The target is an EAL domain-containing protein from the Pseudomonas syringae group.

Target sequence: QPVTRLGFGSTYYHEALLRHNIGLPKDFFKALEALHCMIDLDISVVSAVVRLLDSNPGLSLGCNISAQSVLMDSRWSGLLTYLTETPDTAQRLVIEVTESAVCPSQTAAVDFVARLRSTGCKIAVDDFGSGHSTLSFIRAVEPDVIKIDKGYLHRARESRCGQETLVHLFNLCGTLANHIVVEGVETEADLVRLERFGAKLAQGYYLGMPCFSIPEATERCRIPPPLRKS

Starting binder sequence: SMDSERFKEYIENLNPNGKELYITFLISIYRLLKRAGAEPDYKEIRRAAYAAIKIAKEAGVDVEELEDELEEVEQ

Computed backbone of the complex, before any changes:
Amino acid sequence: QPVTRLGFGSTYYHEALLRHNIGLPKDFFKALEALHCMIDLDISVVSAVVRLLDSNPGLSLGCNISAQSVLMDSRWSGLLTYLTETPDTAQRLVIEVTESAVCPSQTAAVDFVARLRSTGCKIAVDDFGSGHSTLSFIRAVEPDVIKIDKGYLHRARESRCGQETLVHLFNLCGTLANHIVVEGVETEADLVRLERFGAKLAQGYYLGMPCFSIPEATERCRIPPPLRKS
Amino acid sequence: SMDSERFKEYIENLNPNGKELYITFLISIYRLLKRAGAEPDYKEIRRAAYAAIKIAKEAGVDVEELEDELEEVEQ
């Protein structure tokens, strides 16, 4: 799914959204969480994304990792070493973490994110404001990107108080990271709302449905394909 | 139960890179669940992985490495 620059229609990076349960009989992630295997799954997925970046020099991809995986574990060592040795690839990778990663230990999460950043990859904090937020985590991590949870845009549609909350949250996030993404854009009215208070990056169905295709390198610097109404 | 028509449509609409990434994802889940002995779960994801590989192969994607990964899990 594209993270879109407002006003230009250009793409900042593509989030590699791996949909589960599309036609699958059950949700397998609860089982993997219970088995403490999310680190293994996340490493496998990030490794596959890195291979795509290696094969596609103009491509930038974002990849989510689970909160359970946000810690120093020896299973990460091979991937972290590879990224350190391939800075041209690393700088085109965005690792997205949720703030819920702090629940077990903020120190452990901060240490791991610092290690990821040292490879040259970019860090995005996802779901900011969803109820697990700590400013101390954000300040310690120094993310490149903060993604504001879609619930704030939803509430902004409903009331002036919701709108003011979104604007204040956006401005606060702007003191904490260089790039702020507002999620959940569904209509042109949402875009007008965001542009009025100076939002530069957004994500949502109006701007780009979850992509059925991962872009190839030859698609760099091009405007994303037109959106289809759902 | 599996919605095989939605699954097929989703896989068919992925480009070759997307097909490879998603199939790798399915095989990884299969490997982890099988290793843990989660028998009903891993058999369901196994079927999904084989179905996705078949769809990718019919679309002309070179699936040899994916088939090798899946065979490794079967051992």
């Amino acid at each position: 799914q594209p993270v879109t620059r407002l006003g230009f229609g250009s793409t900042y990076y593509h989030e590699a959204l791996l949909r589960h349960n599309i036609g699958l009989p059950k949700d397998f992630f609860k089982a993997l969480e219970a088995l403490h295997c999310m680190i293994d799954l996340d490493i496998s997925v990030v490794s596959a994304v890195v291979r795509l970046l290696d094969s596609n020099p103009g491509l930038s991809l974002g990849c989510n990792i689970s909160a359970q995986s946000v810690l120093m574990d020896s299973r990460w060592s091979g991937l972290l070493t590879y990224l350190t040795e391939t800075p041209d690839t690393a700088q085109r990778l965005v690792i997205e973490v949720t703030e819920s990663a702090v629940c077990p230990s903020q120190t452990a999460a901060v240490d791991f994110v610092a290690r990821l950043r040292s490879t040259g990859c970019k860090i995005a904090v996802d779901d900011f404001g969803s109820g697990h937020s700590t400013l101390s985590f954000i300040r310690a991590v120094e993310p490149d990107v903060i993604k504001i949870d879609k619930g704030y845009l939803h509430r902004a549609r409903e009331s002036r108080c919701g709108q003011e909350t979104l604007v204040h949250l956006f401005n606060l996030c702007g003191t904490l990271a260089n790039h702020i993404v507002v999620e959940g854009v569904e209509t042109e009215a949402d875009l007008v709302r965001l542009e009025r208070f100076g939002a530069k990056l957004a994500q949502g169905y109006y701007l780009g449905m979850p992509c059925f295709s991962i872009p190839e390198a030859t698609e760099r610097c091009r405007i994303p394909p037109p959106l289809r109404k759902s | 139960s599996m919605d095989s028509e939605r699954f097929k449509e989703y896989i068919e609409n992925l480009n070759p890179n997307g097909k490879e990434l998603y199939i790798t994802f399915l095989i990884s889940i299969y490997r982890l669940l099988k290793r843990a002995g989660a028998e009903p779960d891993y058999k369901e994801i196994r079927r999904a992985a084989y179905a996705a590989i078949k769809i990718a192969k019919e679309a002309g994607v070179d699936v040899e490495e994916l088939e090798d990964e899946l065979e490794e899990v079967e051992q």

All structures and binding outcomes here are computed predictions; none has been measured.

## Mutant 1

With p.Met2Asn + p.Asp41Tyr, the modelled interaction gets much weaker than in the starting binder, which remains the template, the best design so far. There, Met2 rests on target Pro25, while Asp41 touches target Phe28 and forms a salt bridge with target Lys26. The mutant cannot be placed reliably, so its new contacts are unknown.

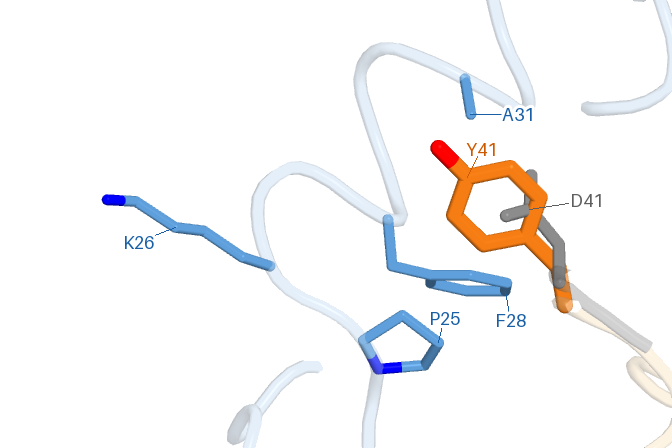
Binder change p.Asp41Tyr, with the old side chain gray, the new one orange, and target Pro25, Lys26, Phe28 and Ala31 blue. Each close-up shows one of several predicted models, with close polar atoms joined by dashes; the text goes by what most predictions agree on, which may be fewer bonds.

## Mutant 2

The pair p.Asn13Phe + p.Leu21Phe greatly weakens the modelled interaction. In the template, Asn13 touches target Phe212, and Leu21, on helix 2, sits among target Leu18, Ala48, Val49, Leu52 and Ile214. A rigid ring may fit this hydrophobic pocket poorly, but no dependable structure emerges to show it.

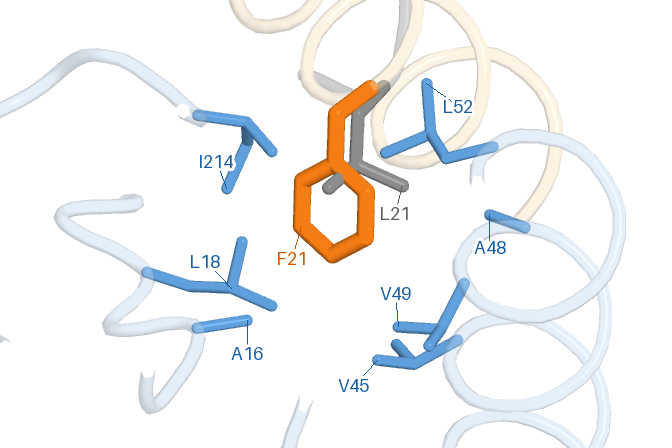
Binder change p.Leu21Phe with target Leu18, Ala48, Val49 and Leu52.

## Mutant 3

After p.Ser28Arg + p.Ile45Met, the predicted interaction is much weaker. Template Ser28 hydrogen-bonds to target Ser44, and template Ile45 leans on target Phe28. Arginine may be too large to replace serine, though the mutant's placement is uncertain and either change could be responsible.

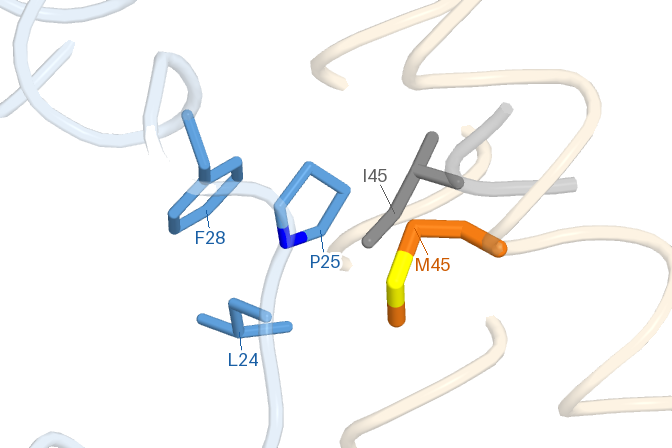
Binder change p.Ile45Met beside target Leu24, Pro25 and Phe28.

## Mutant 4

Combining p.Leu21Phe + p.Asp41Asn makes the modelled interaction far weaker. Binder Phe21 keeps the leucine's partners and adds target Val45. Binder Asn41 touches target Pro25, giving up target Phe28 and the salt bridge to Lys26. Those losses may matter, as may the ring's shape: more contact need not mean a better fit.

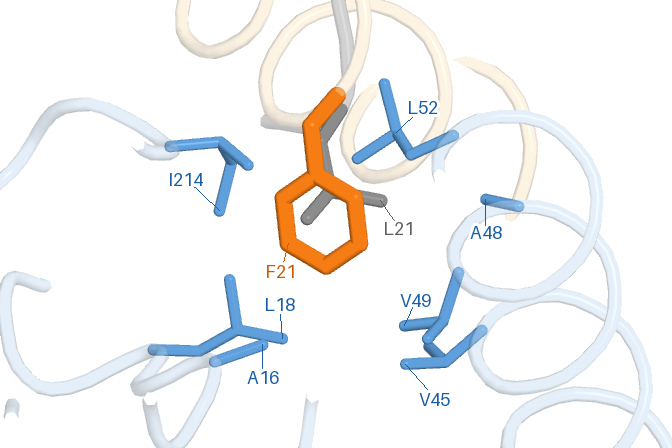
Binder change p.Leu21Phe among target Val45, Ala48, Val49 and Leu52.

## Mutant 5

With p.Leu21Arg + p.Phe25Leu, the modelled interaction weakens sharply. Template Phe25 lies against target Leu18, Phe29, Leu41 and Val45, extending the hydrophobic surface that binder Leu21 covers. No trustworthy arrangement is found for the mutant, but burying arginine's charge here would probably be costly.

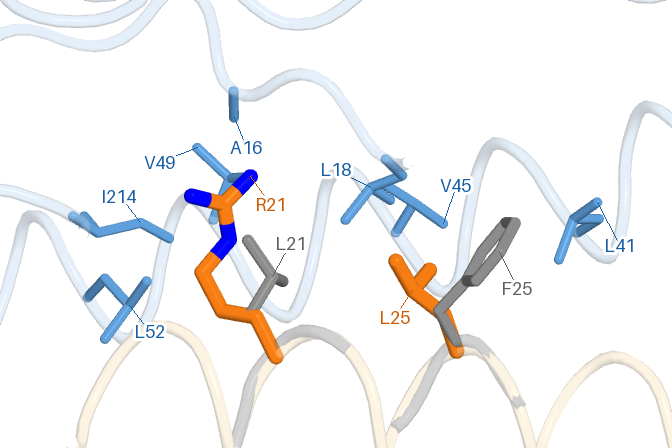
Binder changes p.Leu21Arg + p.Phe25Leu, laid onto the template's pose, with target Leu18, Leu41, Val45 and Leu52.

## Mutant 6

With p.Thr24Val + p.Phe25Met, the modelled interaction gets stronger, and both changes enter the template. On helix 2, binder Thr24 only grazes target Ala48 and Arg51; valine, with a methyl in place of the hydroxyl, settles against that alanine. Binder Met25 keeps target Leu18, Phe29 and Val45 but releases Leu41. The added nonpolar contact, methionine's flexibility or both may help.

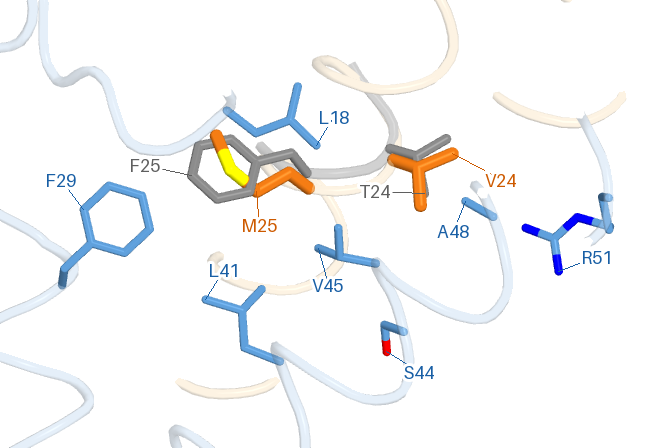
Binder changes p.Thr24Val + p.Phe25Met with target Leu18, Phe29, Val45 and Ala48.

## Mutant 7

The changes p.Leu21Met + p.Met25Ile leave the predicted interaction much weaker than the new template's. Binder Met21 retains target Ala48 and Val49 but loses Leu18, Leu52 and Ile214, while binder Ile25 no longer reaches target Phe29. The salt bridge to target Lys26 also disappears. Both replacements are hydrophobic, suggesting that shape matters too.

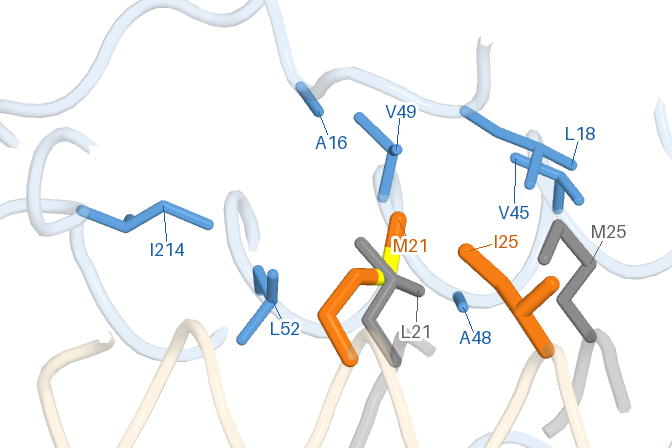
Binder changes p.Leu21Met + p.Met25Ile with target Leu18, Val45, Ala48 and Val49.

## Mutant 8

Under p.Phe7Leu + p.Glu44Ile, the modelled interaction gets weaker. On helix 1, binder Phe7 covers target Gly23 and Leu24, whereas leucine just brushes Gly23. On helix 3, binder Ile44 keeps target Phe28 but loses Pro25. Thinner coverage of this target loop may explain the decline.

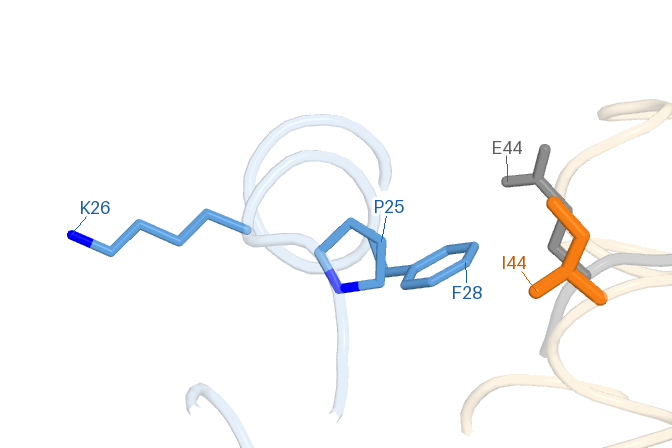
Binder change p.Glu44Ile near target Pro25, Lys26 and Phe28.

## Mutant 9

Pairing p.Glu20Asn + p.Leu21Phe gives a far weaker modelled interaction. Binder position 20 has little contact with the target before or after. Binder Phe21 exchanges target Ile214 for Phe212, the binder shifts, and the salt bridge to target Lys26 is lost. The pocket may be unable to accept the ring without disturbing other contacts.

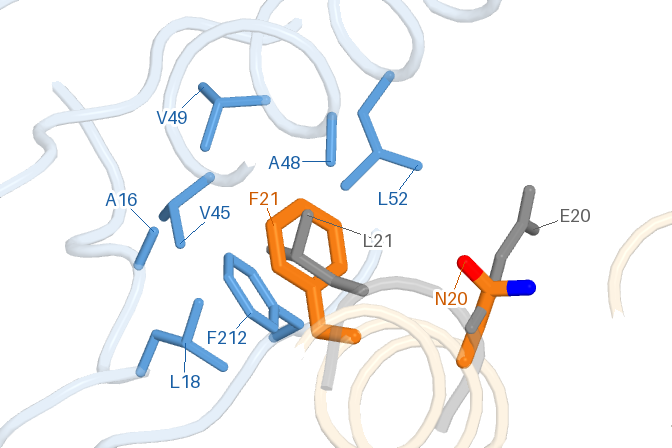
Binder changes p.Glu20Asn + p.Leu21Phe with target Leu18, Leu52 and Phe212.

## Mutant 10

With p.Arg6Asn + p.Asn13Ser + p.Glu39Lys, the modelled interaction is about the same, and the template stays. Binder Asn6 loosens the arginine's contact with target Ile22, while binder Ser13 gains a backbone hydrogen bond with target Ser213. These effects may cancel. Binder loop position 39 has no lasting target contact with either charge.

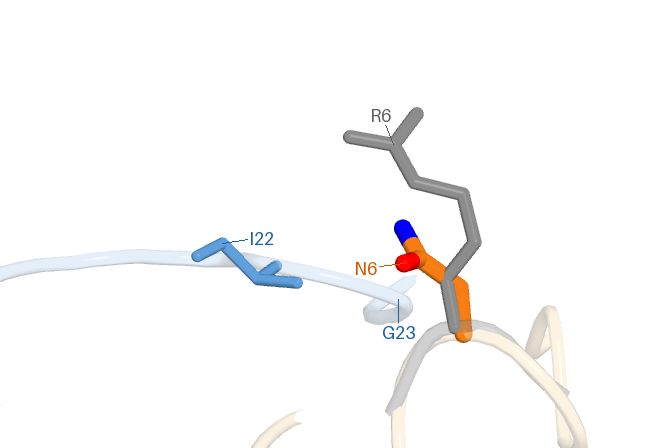
Binder change p.Arg6Asn beside target Ile22 and Gly23.

## Mutant 11

The pair p.Tyr22Phe + p.Leu32Gln weakens the predicted interaction greatly. Without its hydroxyl, binder residue 22 loses a hydrogen bond to the backbone of target His20 and lies against target Ile22. Binder Gln32 still meets target Leu32 and Asp40 but trades Leu41 for Cys37, and the whole binder moves. Either the missing bond or a polar amide among leucines could be costly.

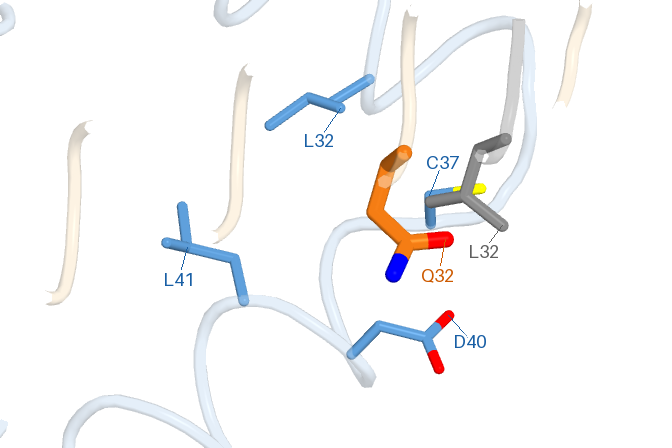
Binder change p.Leu32Gln with target Leu32, Cys37, Asp40 and Leu41.

## Mutant 12

After p.Leu21Met + p.Leu33Val + p.Asp41Glu, the modelled interaction is much weaker. In the template, Leu21 fills its pocket, Leu33 contacts target Phe28 and Leu32, and Asp41 pairs with target Lys26. Each change preserves chemical class but alters length or branching. With no reliable complex, the loss cannot be traced further.

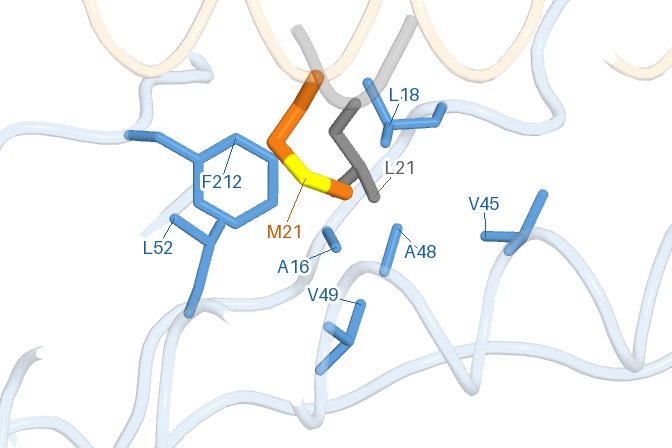
Binder change p.Leu21Met among target Leu18, Ala48, Val49 and Leu52.

## Mutant 13

Together, p.Ile29Val + p.Leu32Lys + p.Asp41Gln make the modelled interaction far weaker. Template Ile29 and Leu32 both contact target Leu32 and Leu41. Shortening one and charging the other may spoil this nonpolar patch, and glutamine cannot keep binder Asp41's salt bridge. The mutant's actual contacts remain unresolved.

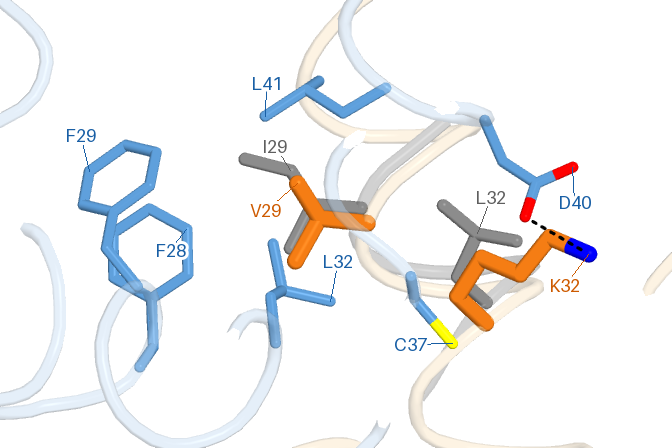
Binder changes p.Ile29Val + p.Leu32Lys with target Phe29, Leu32, Asp40 and Leu41.

## Mutant 14

Together, p.Asp41Met + p.Glu44Gln + p.Ala48Phe make the modelled interaction stronger, and this mutant becomes the template. All three lie on helix 3. Binder Met41 gives up the salt bridge and lies along target Asp27, Phe28 and Ala31. Binder Gln44 keeps target Phe28 but leaves Pro25. Binder Phe48 spans target Leu24, Pro25 and Phe28, where alanine scarcely reaches Leu24.

Broader hydrophobic burial around target Phe28 plausibly outweighs the lost charge pair, though no single change can be credited.

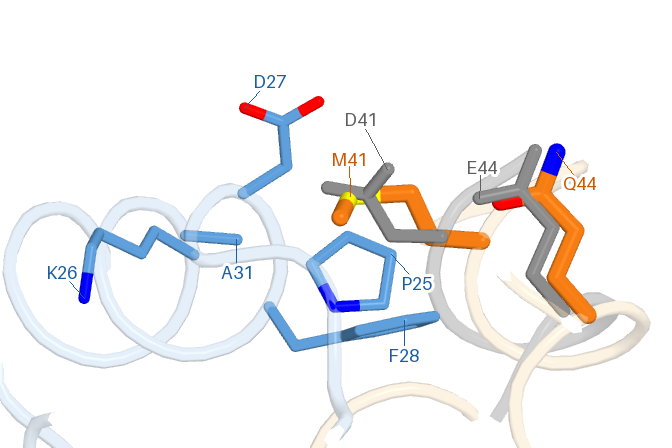
Binder changes p.Asp41Met + p.Glu44Gln with target Lys26, Asp27, Phe28 and Ala31.

## Mutant 15

With p.Tyr10Trp + p.Leu33Phe, the predicted interaction becomes much weaker. Binder Trp10 keeps target Asn21 but loses Ile22 and Gly23. Binder Phe33 adds target Ala31 and Leu35, yet neighbouring binder Ile29 loses target Phe28. The larger rings may disrupt surfaces that already fit closely.

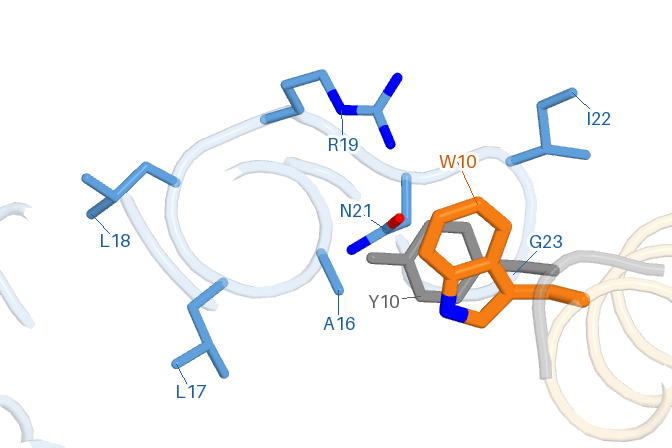
Binder change p.Tyr10Trp near target Asn21, Ile22 and Gly23.

## Mutant 16

The changes p.Phe7Val + p.Ser28Thr leave the modelled interaction essentially unchanged and are not kept. Binder Val7 only skims target Leu24, which phenylalanine contacts fully. Binder Thr28 sits more snugly than serine against target Leu41 and Ser44, hydrogen-bonding to the latter. One gain may offset the other loss.

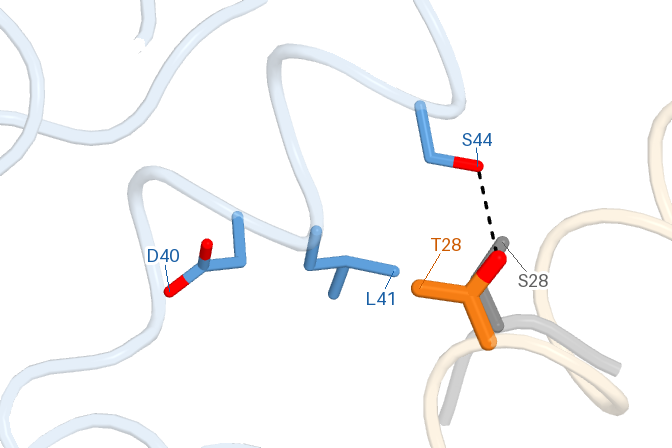
Binder change p.Ser28Thr with target Asp40, Leu41 and Ser44.

## Mutant 17

Introducing p.Asn17Gly + p.Phe48Leu weakens the modelled interaction. Binder Gly17 retains little of asparagine's contact with target Leu52 and may loosen helix 2. Binder Leu48 loses target Pro25 and Phe28 and hardly reaches Leu24. This fits a useful role for the ring at binder position 48 without isolating it.

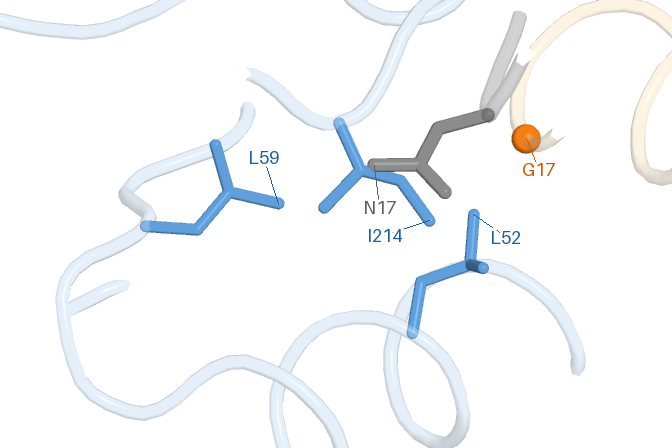
Binder change p.Asn17Gly near target Leu52, Leu59 and Ile214.

## Mutant 18

With p.Arg35Asn + p.Gln44Arg, the modelled interaction holds roughly level, so the template stands. Binder position 35 makes no persistent target contact in either form. Binder Arg44 keeps target Phe28 and adds a salt bridge to target Asp27, which may yield little because water competes for both charges.

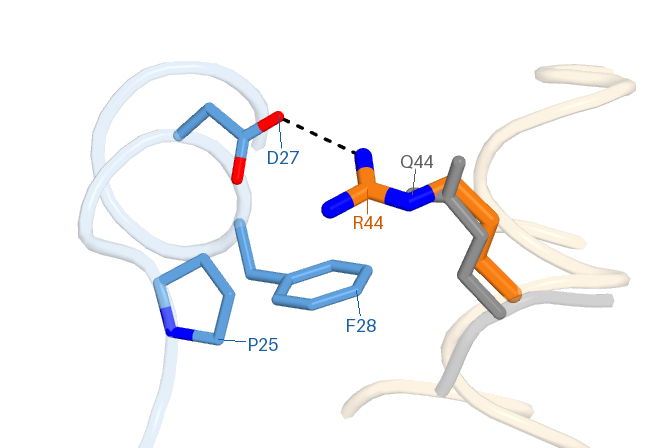
Binder change p.Gln44Arg with target Pro25, Asp27 and Phe28.

## What the target wants

The best design is mutant 14, carrying p.Thr24Val + p.Phe25Met + p.Asp41Met + p.Glu44Gln + p.Ala48Phe. Its interface is confidently predicted, and its modelled interaction is much stronger than the starting binder's.

Final binder sequence: SMDSERFKEYIENLNPNGKELYIVMLISIYRLLKRAGAEPMYKQIRRFAYAAIKIAKEAGVDVEELEDELEEVEQ

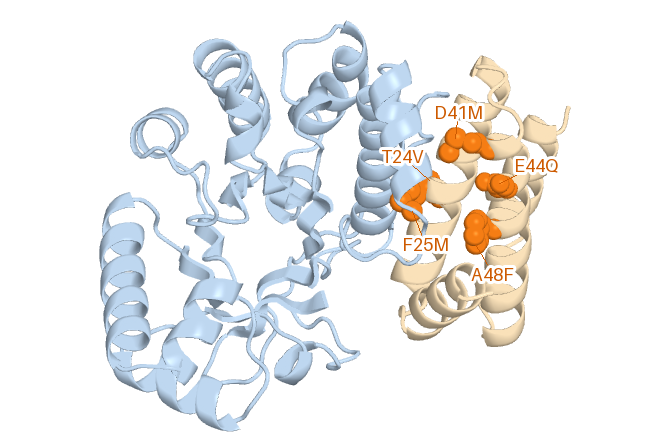
The final complex, with the target pale blue, the binder pale orange and side chains that differ from the start as orange spheres.

The predictions favor a closely fitted hydrophobic face on binder helix 2. Leu21 sits against target Ala16, Ala48, Val49 and Leu52. Binder Val24 meets target Ala48, and binder Met25 meets target Ile22 and Val45. Binder Ile29, Leu32 and Leu33 supply aliphatic side chains to the patch around target Phe28, Leu32 and Leu41.

On binder helix 3, they favor nonpolar Met41 and Ile45 and aromatic Phe48 around target Phe28, while binder position 44 accepts glutamine or arginine. Binder Phe7, Tyr10 and Tyr22 cover the target loop from Asn21 to Leu24, with binder Tyr22 hydrogen-bonding to its backbone. Salt bridges to target Lys26 or Asp27 appear dispensable in this setting.

The predictions argue against replacing binder Leu21, putting polar or charged side chains at binder position 32, resizing binder Leu33, enlarging binder Tyr10 or shrinking binder Phe48. Each warning is an inference from combined changes. The best supported is to keep leucine at position 21, since every mutant that replaces it has a much weaker modelled interaction.